# Antibody substitutions at an acidic site on acyl carrier protein

The serine of the conserved DSL motif is where an acyl carrier protein receives its phosphopantetheine arm. In our target, an acyl carrier protein from Eubacteriales, this serine begins a helix that mixes acidic and hydrophobic side chains. The binder is an antibody Fv.

Target: MLEKMKEILAEQLGCDADMITEETSFKDDLGADSLDLLEVIMALEDEYGIEMNTEDLSDLNTVGDVMNYLKESGIEI

Starting design: VH: QVQLQQWGAGLLKPSETLSLTCAVYGGSLSDARLSWIRQPPGKGLEWIGEINESGSANYNPSLKSRVTMSVDTSKNQFSLKVSSVTAADTAVYFCARALFGSEEKIVWGKGTTVTVSS VL: QSVLTQPPSASGTPGQRVSISCSGSSSNIESKVVWWYQQLPGTAPKLLIYFGRKRPSGVPDRFSGSKSGTSASLAISGLRSEDEADYYCAARDGKLKAWVFGTGTKVTVL

Folding the sequences together gives this model.
């Protein structure tokens, strides 16, 4: 669910879930660094019961990138 | 492979300013998190702070009033200053570098021993 | 002082399982990625576990991490003499906006 994912991102990144869109950049819009992104990945793995490859972190620049990664992993977003 | 080389004065008197430099070889400062961590003799690790390529820094709140970090992108280096040192600042000082997307591949310097005379 | 609390020592014989606890708070361990470092005498720390449970390439699978609530744990199964070292947990603290390290645990292989 996009709304569920937005809630997870908002909690982990300390931002307002209503401000998050698929175009939202972790670095440029949210000021997140790679540690923040690792914490997001941990929360997503727990929520969706998956194991993400942390070597793919550099490919996850926007919220839309994370959504596509989850879709490619078989998760309904 | 990324390697870090660190240097600076190892013996200081109270009230002097500690100054250390860390050079990054085999990698850039772009998208890097650049850190200083210290370890007093026989004690645990203490995070001092971190800085990025743009010069944006975060410091340990207990040290913040005395700590300044800087980055020199032209030399691929970053630096630590700790003002008004006391014997409590005696420690081994480590620099460390991690890249966005590869935090598990963090690289540490070998450490620089700094002694503040009592 | 914002430090994570670890037992000062732990010991075991070769082949045993040793567990090291790391106690923190809701602003660090509960909400943040937990890291574990191994430090041999005279050397820089080496990352063993990040994400509370994942291992960097080259770290043996007998090292494992877990967390529950405000506490994390490092387990060393099949203890070997080369595991004799100091071990530190670490996490970011969202309230302090800083990294905090554990007090350290010396593991002795008997």

Binder residues are marked HC (heavy chain) or LC (light chain) and numbered sequentially along each chain; unmarked residues are the target's. Each step is compared with the reference, the best design so far. All structures and effects on binding are computed, and none has been tested experimentally.

## 1. HC D31E

The calculation is indifferent to HC D31E in CDR-H1, so the starting design remains the reference. Aspartate and glutamate both form a salt bridge with K27, suggesting that this contact tolerates the extra methylene.

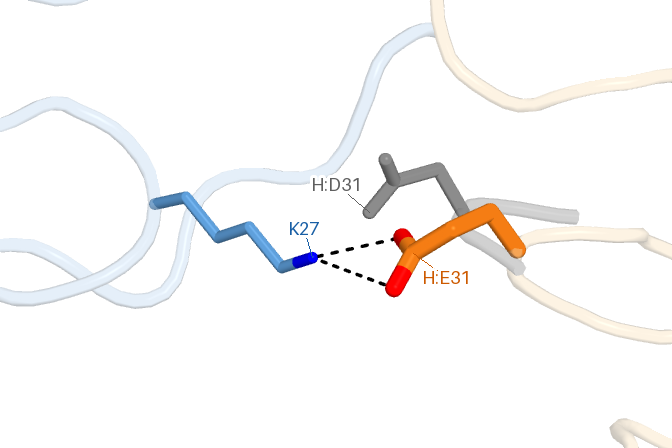
HC D31E beside K27, with the old side chain gray, the new one orange and the target blue. Each close-up shows one of several predicted models, with close polar atoms joined by dashes; the discussion ignores those that don't recur across predictions.

## 2. HC F100Q/E104H

HC F100Q/E104H, in CDR-H3, is favored and becomes the reference. The phenylalanine lies against D33, S34 and L37, whereas glutamine hydrogen-bonds to S34. HC E104 only grazes T54, and histidine finds no lasting partner.

Elsewhere, HC D31 loses its salt bridge and HC E103 its contact with L38, but HC E50 no longer sits near the like-charged D33. Less repulsion from an acidic target may help, though neither substitution can be credited alone.

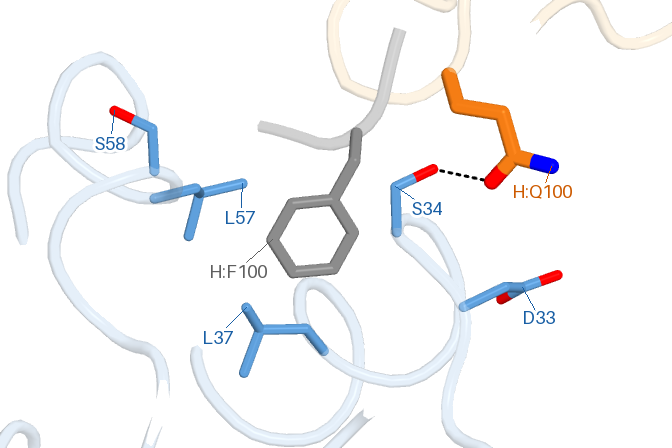
HC F100Q with target D33, S34, L37, L57 and S58.

## 3. HC R33L/LC R92F

The calculation strongly disfavors HC R33L/LC R92F. In the reference, HC R33 in CDR-H1 pairs with D33, LC R92 in CDR-L3 pairs with D33, D36 and E39, and both rest on L35. The variant cannot be placed reliably, plausibly because hydrophobic side chains cannot complement these carboxylates.

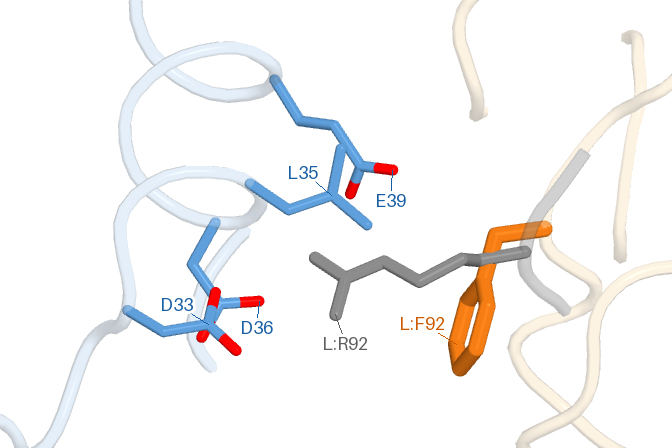
LC R92F with target D33, L35, D36 and E39.

## 4. HC G101S/LC R92Y

HC G101S/LC R92Y is also strongly disfavored. The backbone of HC G101, in CDR-H3, hydrogen-bonds to S34 in the reference, but the variant's structure is too uncertain to read. Tyrosine cannot supply the arginine's salt bridges, a likely cost that is inseparable here from changing the glycine.

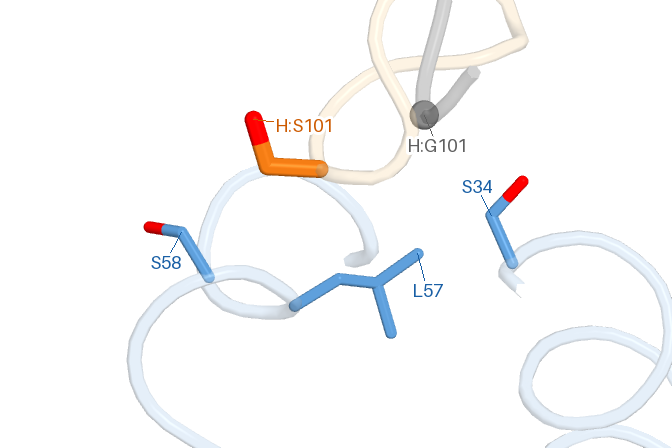
HC G101S with target S34, L57 and S58.

## 5. LC K54Q

With LC K54Q in CDR-L2, the result is essentially unchanged and the reference stays. Lysine only brushes M52 and T54 here, so there may be little to lose. Glutamine settles against T54, while HC E50 again approaches D33.

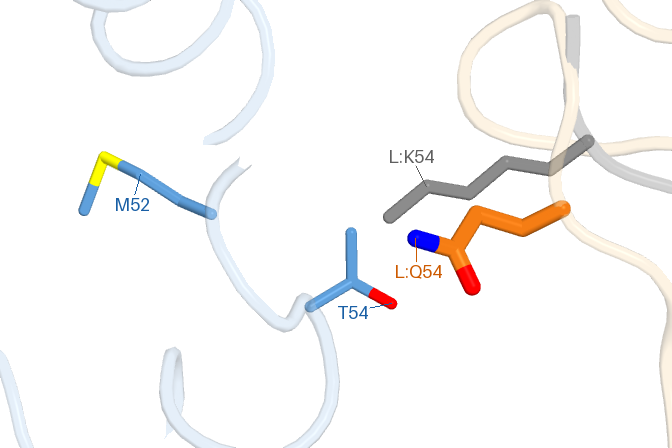
LC K54Q with target M52 and T54.

## 6. LC F51G/K54V

The calculation favors LC F51G/K54V, and both substitutions carry forward. The phenylalanine ring contacts L38 and T54, while glycine scarcely reaches L38 and M42. Valine packs against M42, and the framework residue LC Y50 now leans on T54. Removing the ring may let its neighbors fit better, but the valine could also be responsible.

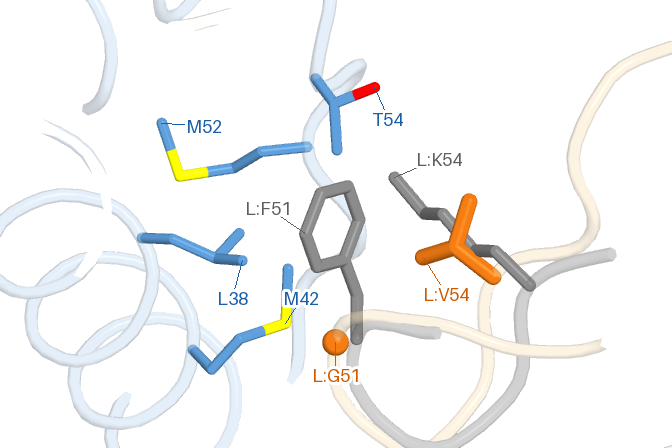
LC F51G/K54V with target L38, M42, M52 and T54.

## 7. LC G52N

LC G52N, in CDR-L2, is favored and joins the reference. Glycine has no consistent contact, and asparagine only skims M42. The benefit may be indirect, through the shape of the loop: in this model HC Q100 hydrogen-bonds to S34, and LC V33 gains packing against L38.

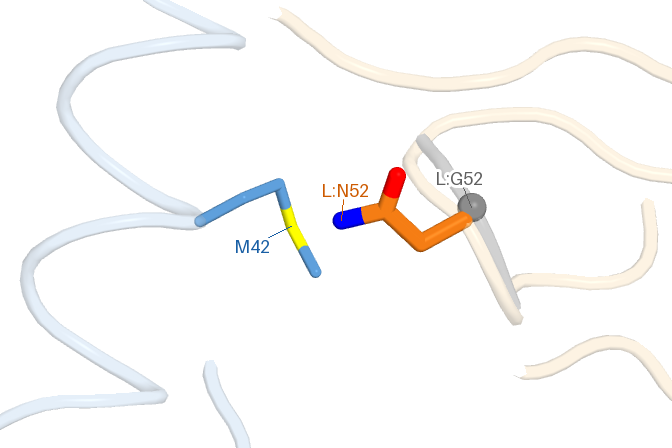
LC G52N with target M42.

## 8. LC R53S

LC R53S is disfavored by the calculation. This CDR-L2 arginine lies across M42 and forms salt bridges with E45 and D46. Serine keeps none of these contacts, presumably lacking both the reach and the charge.

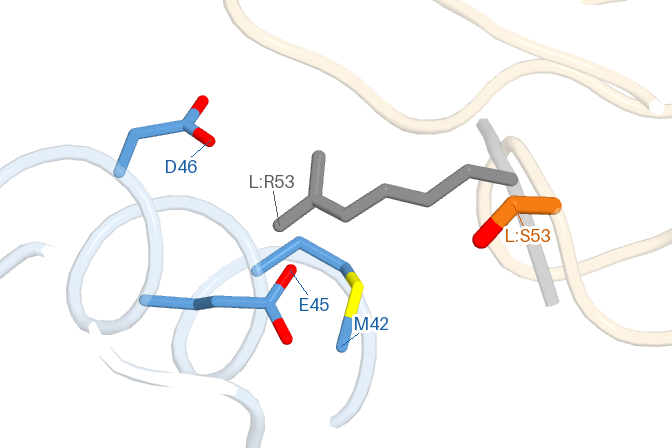
LC R53S with target M42, E45 and D46.

## 9. HC G101S/LC R92K

The pair HC G101S/LC R92K is strongly disfavored. Serine touches S58 but gives up glycine's backbone hydrogen bonds to S34 and L57. Lysine, though positive, holds none of the arginine's contacts, and gains elsewhere, including a salt bridge from HC K105 to E55, do not compensate. Arginine's broad guanidinium group may be better at spanning clustered acids.

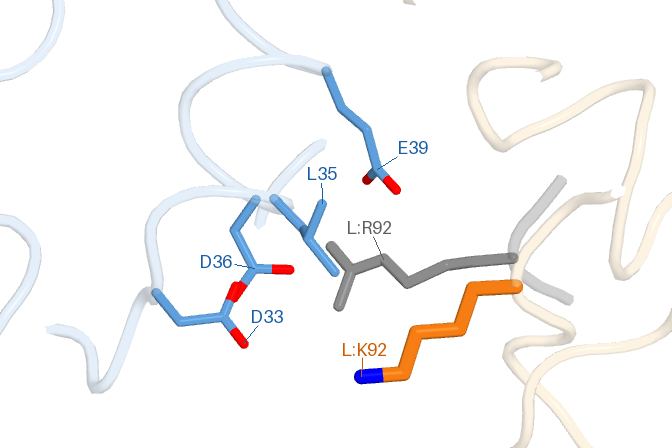
LC R92K with target D33, L35, D36 and E39.

## 10. LC G51W/W99L

The calculation disfavors LC G51W/W99L by a wide margin. The new tryptophan contacts L38, M42 and T54, but in CDR-L3 leucine loses the old tryptophan's hold on L35. The binder shifts, parting LC W35 from L38 and LC R53 from E45. Added bulk at one position, lost bulk at the other, or both could explain this.

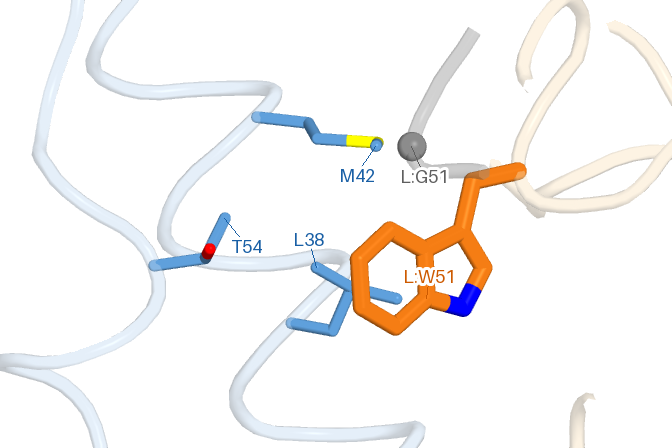
LC G51W with target L38, M42 and T54.

## 11. LC R53I

LC R53I is disfavored, so arginine stays. Isoleucine loses the salt bridges to E45 and D46 and, despite being hydrophobic, the packing against M42 too. Together with step 8, this suggests that the position needs a long, positive side chain.

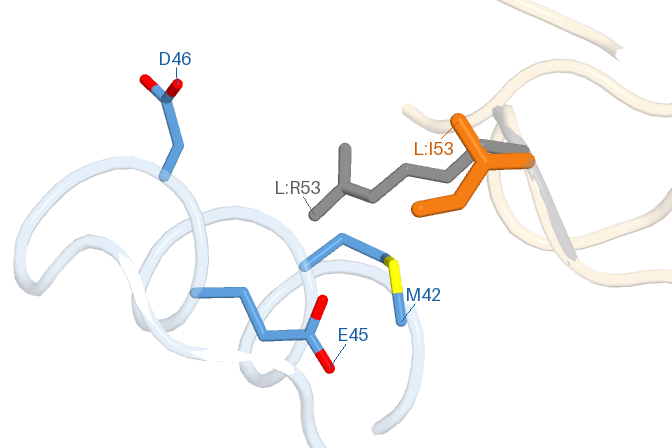
LC R53I with target M42, E45 and D46.

## 12. HC R33Y/LC W99V

HC R33Y/LC W99V is heavily disfavored. Tyrosine stays against L35 and hydrogen-bonds to S34, but forfeits the salt bridge to D33. Valine falls short of L35, and LC W35 again leaves L38. Lost charge pairing and thinner packing may both contribute.

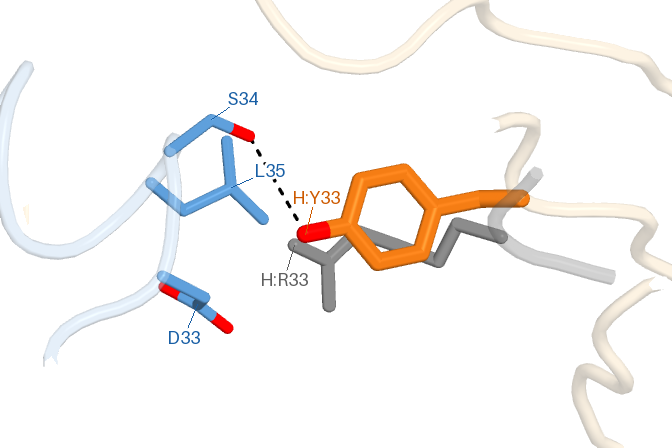
HC R33Y with target D33, S34 and L35.

## 13. HC R33H/Q100S

The calculation strongly disfavors HC R33H/Q100S. Histidine, shorter and mostly neutral, only grazes S34 and L35 and does not pair with D33. Serine loses glutamine's hydrogen bond to S34. Both replacements seem too short to maintain the old contacts.

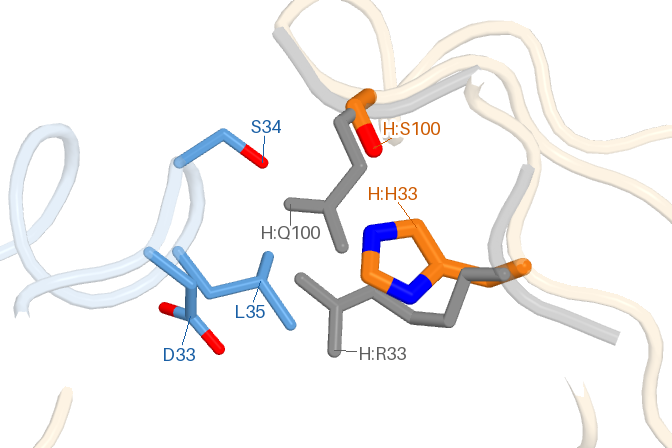
HC R33H/Q100S with target D33, S34 and L35.

## 14. HC H104Y/LC V54K

HC H104Y/LC V54K is favored, giving a new reference. Tyrosine does what histidine by now does, packing against E55 and hydrogen-bonding to its backbone. Where valine now barely reaches T54, lysine lies along M42 and T54, pairs with E45 and hydrogen-bonds to the M52 backbone. HC Q100 loses its bond to S34.

The contacts point to lysine, although it is not tested alone. It does little in step 5, so its value may depend on the surrounding loop.

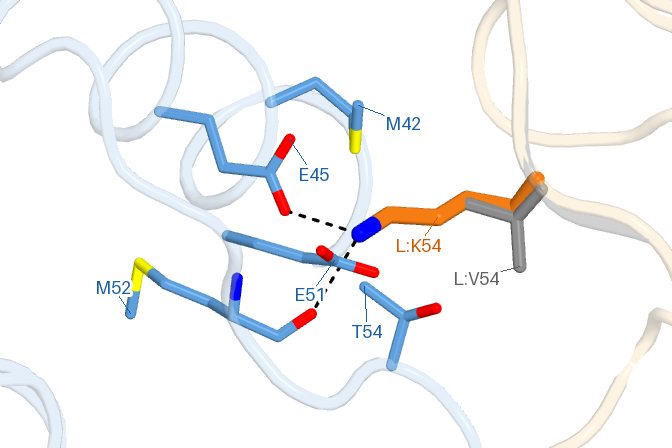
LC V54K with target M42, E45, E51, M52 and T54.

## 15. HC E103V

HC E103V, in CDR-H3, comes out about even and is not kept. Valine retains the L35 contact and replaces a hydrogen bond to S34 with packing. The loop's other hydrogen bonds rearrange, and LC R92 loses its pairing with D33. Gains and losses may roughly cancel.

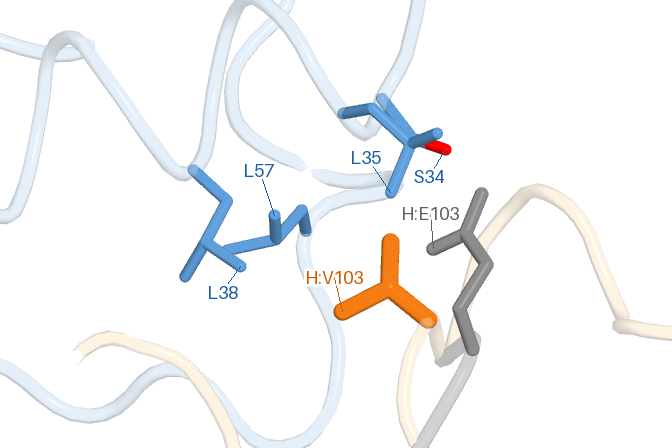
HC E103V with target S34, L35, L38 and L57.

## 16. LC N52Q/K54D

LC N52Q/K54D is strongly disfavored by the calculation. Glutamine packs against M42, but aspartate trades all of lysine's contacts for a hydrogen bond to T54. CDR-H3 also loses its bonds to the E55 and L57 backbones. Reversing the charge near E45 is a plausible cause.

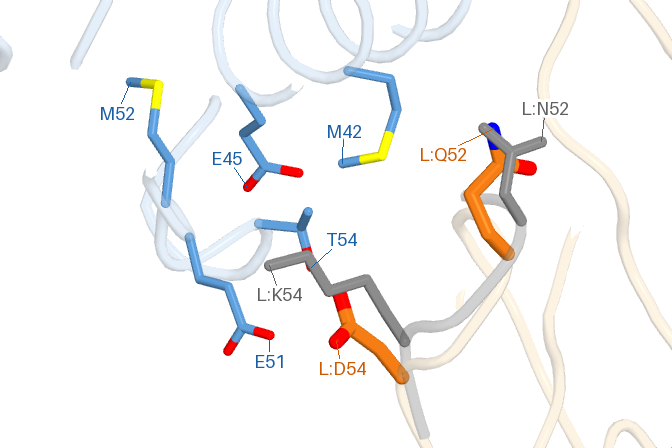
LC N52Q/K54D with target M42, E45, E51, M52 and T54.

## 17. LC G51H/R92P

The calculation heavily disfavors LC G51H/R92P. No dependable arrangement of the complex emerges, so any explanation rests on the old contacts. Proline cannot replace arginine's salt bridges and may distort CDR-L3, while histidine adds bulk where glycine sits near L38 and M42.

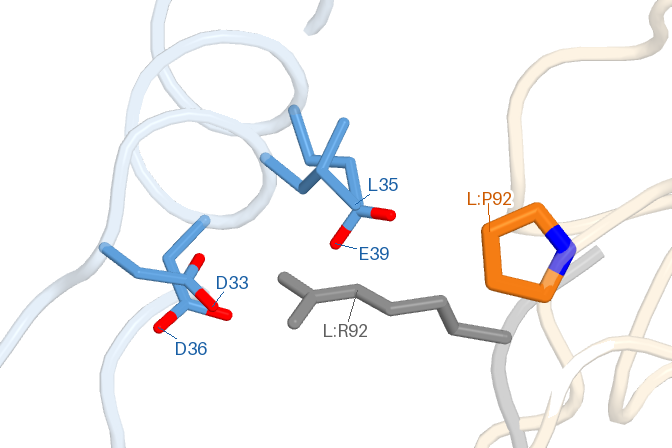
LC R92P with target D33, L35, D36 and E39.

## 18. HC E103T/LC R92K

HC E103T/LC R92K is disfavored. Threonine exchanges glutamate's contacts at S34 and L35 for L38, L57 and a hydrogen bond to the T54 backbone. Lysine merely brushes L35, and HC R33 loses both D33 and L35. As in step 9, lysine appears a poor stand-in for arginine.

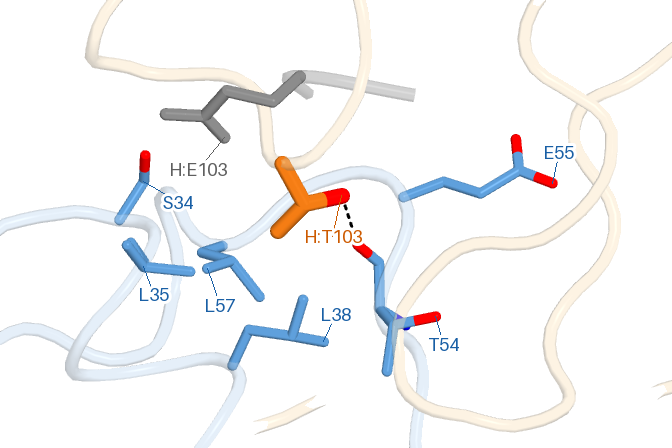
HC E103T with target S34, L35, L38, T54, E55 and L57.

## What this target wants

The best design is the reference from step 14. It differs from the start by HC F100Q/E104Y and LC F51G/G52N, is strongly favored over it, and has a confidently predicted interface.

Final design: VH: QVQLQQWGAGLLKPSETLSLTCAVYGGSLSDARLSWIRQPPGKGLEWIGEINESGSANYNPSLKSRVTMSVDTSKNQFSLKVSSVTAADTAVYFCARALQGSEYKIVWGKGTTVTVSS VL: QSVLTQPPSASGTPGQRVSISCSGSSSNIESKVVWWYQQLPGTAPKLLIYGNRKRPSGVPDRFSGSKSGTSASLAISGLRSEDEADYYCAARDGKLKAWVFGTGTKVTVL

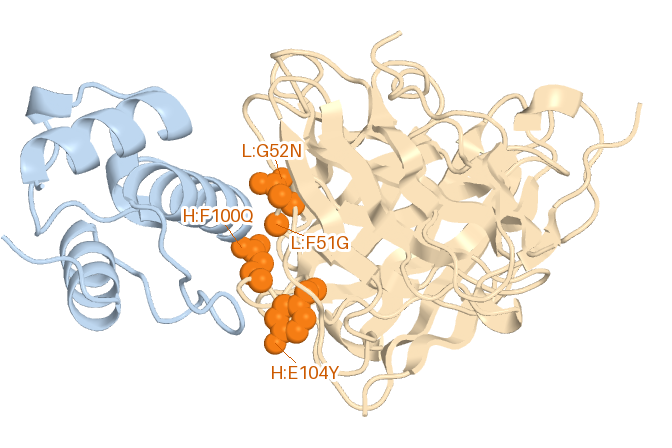
The final complex, with the target pale blue, the binder pale orange and side chains that differ from the start as orange spheres.

The predictions favor long, positive side chains facing the target's acids: HC R33 at D33, LC R92 at D33, D36 and E39, LC R53 at E45 and D46, and LC K54 at E45. The case is clearest for LC R53, where single substitutions are disfavored; support for the others comes from paired changes.

The target's hydrophobic residues are covered by aromatic and aliphatic side chains, with LC W35 and LC W99 on L35, LC W35 and LC Y50 on L38, and LC V33 on L38 and M42. In CDR-H3, HC G101 offers its backbone to S34 and L57, and HC Y104 rests against E55. HC 31 and HC 103 tolerate some change.

The predictions favor keeping LC 51 small and asparagine at LC 52. They disfavor designs that replace the interface arginines, even with lysine at LC 92, that shrink LC W99, or that place an acid at LC 54.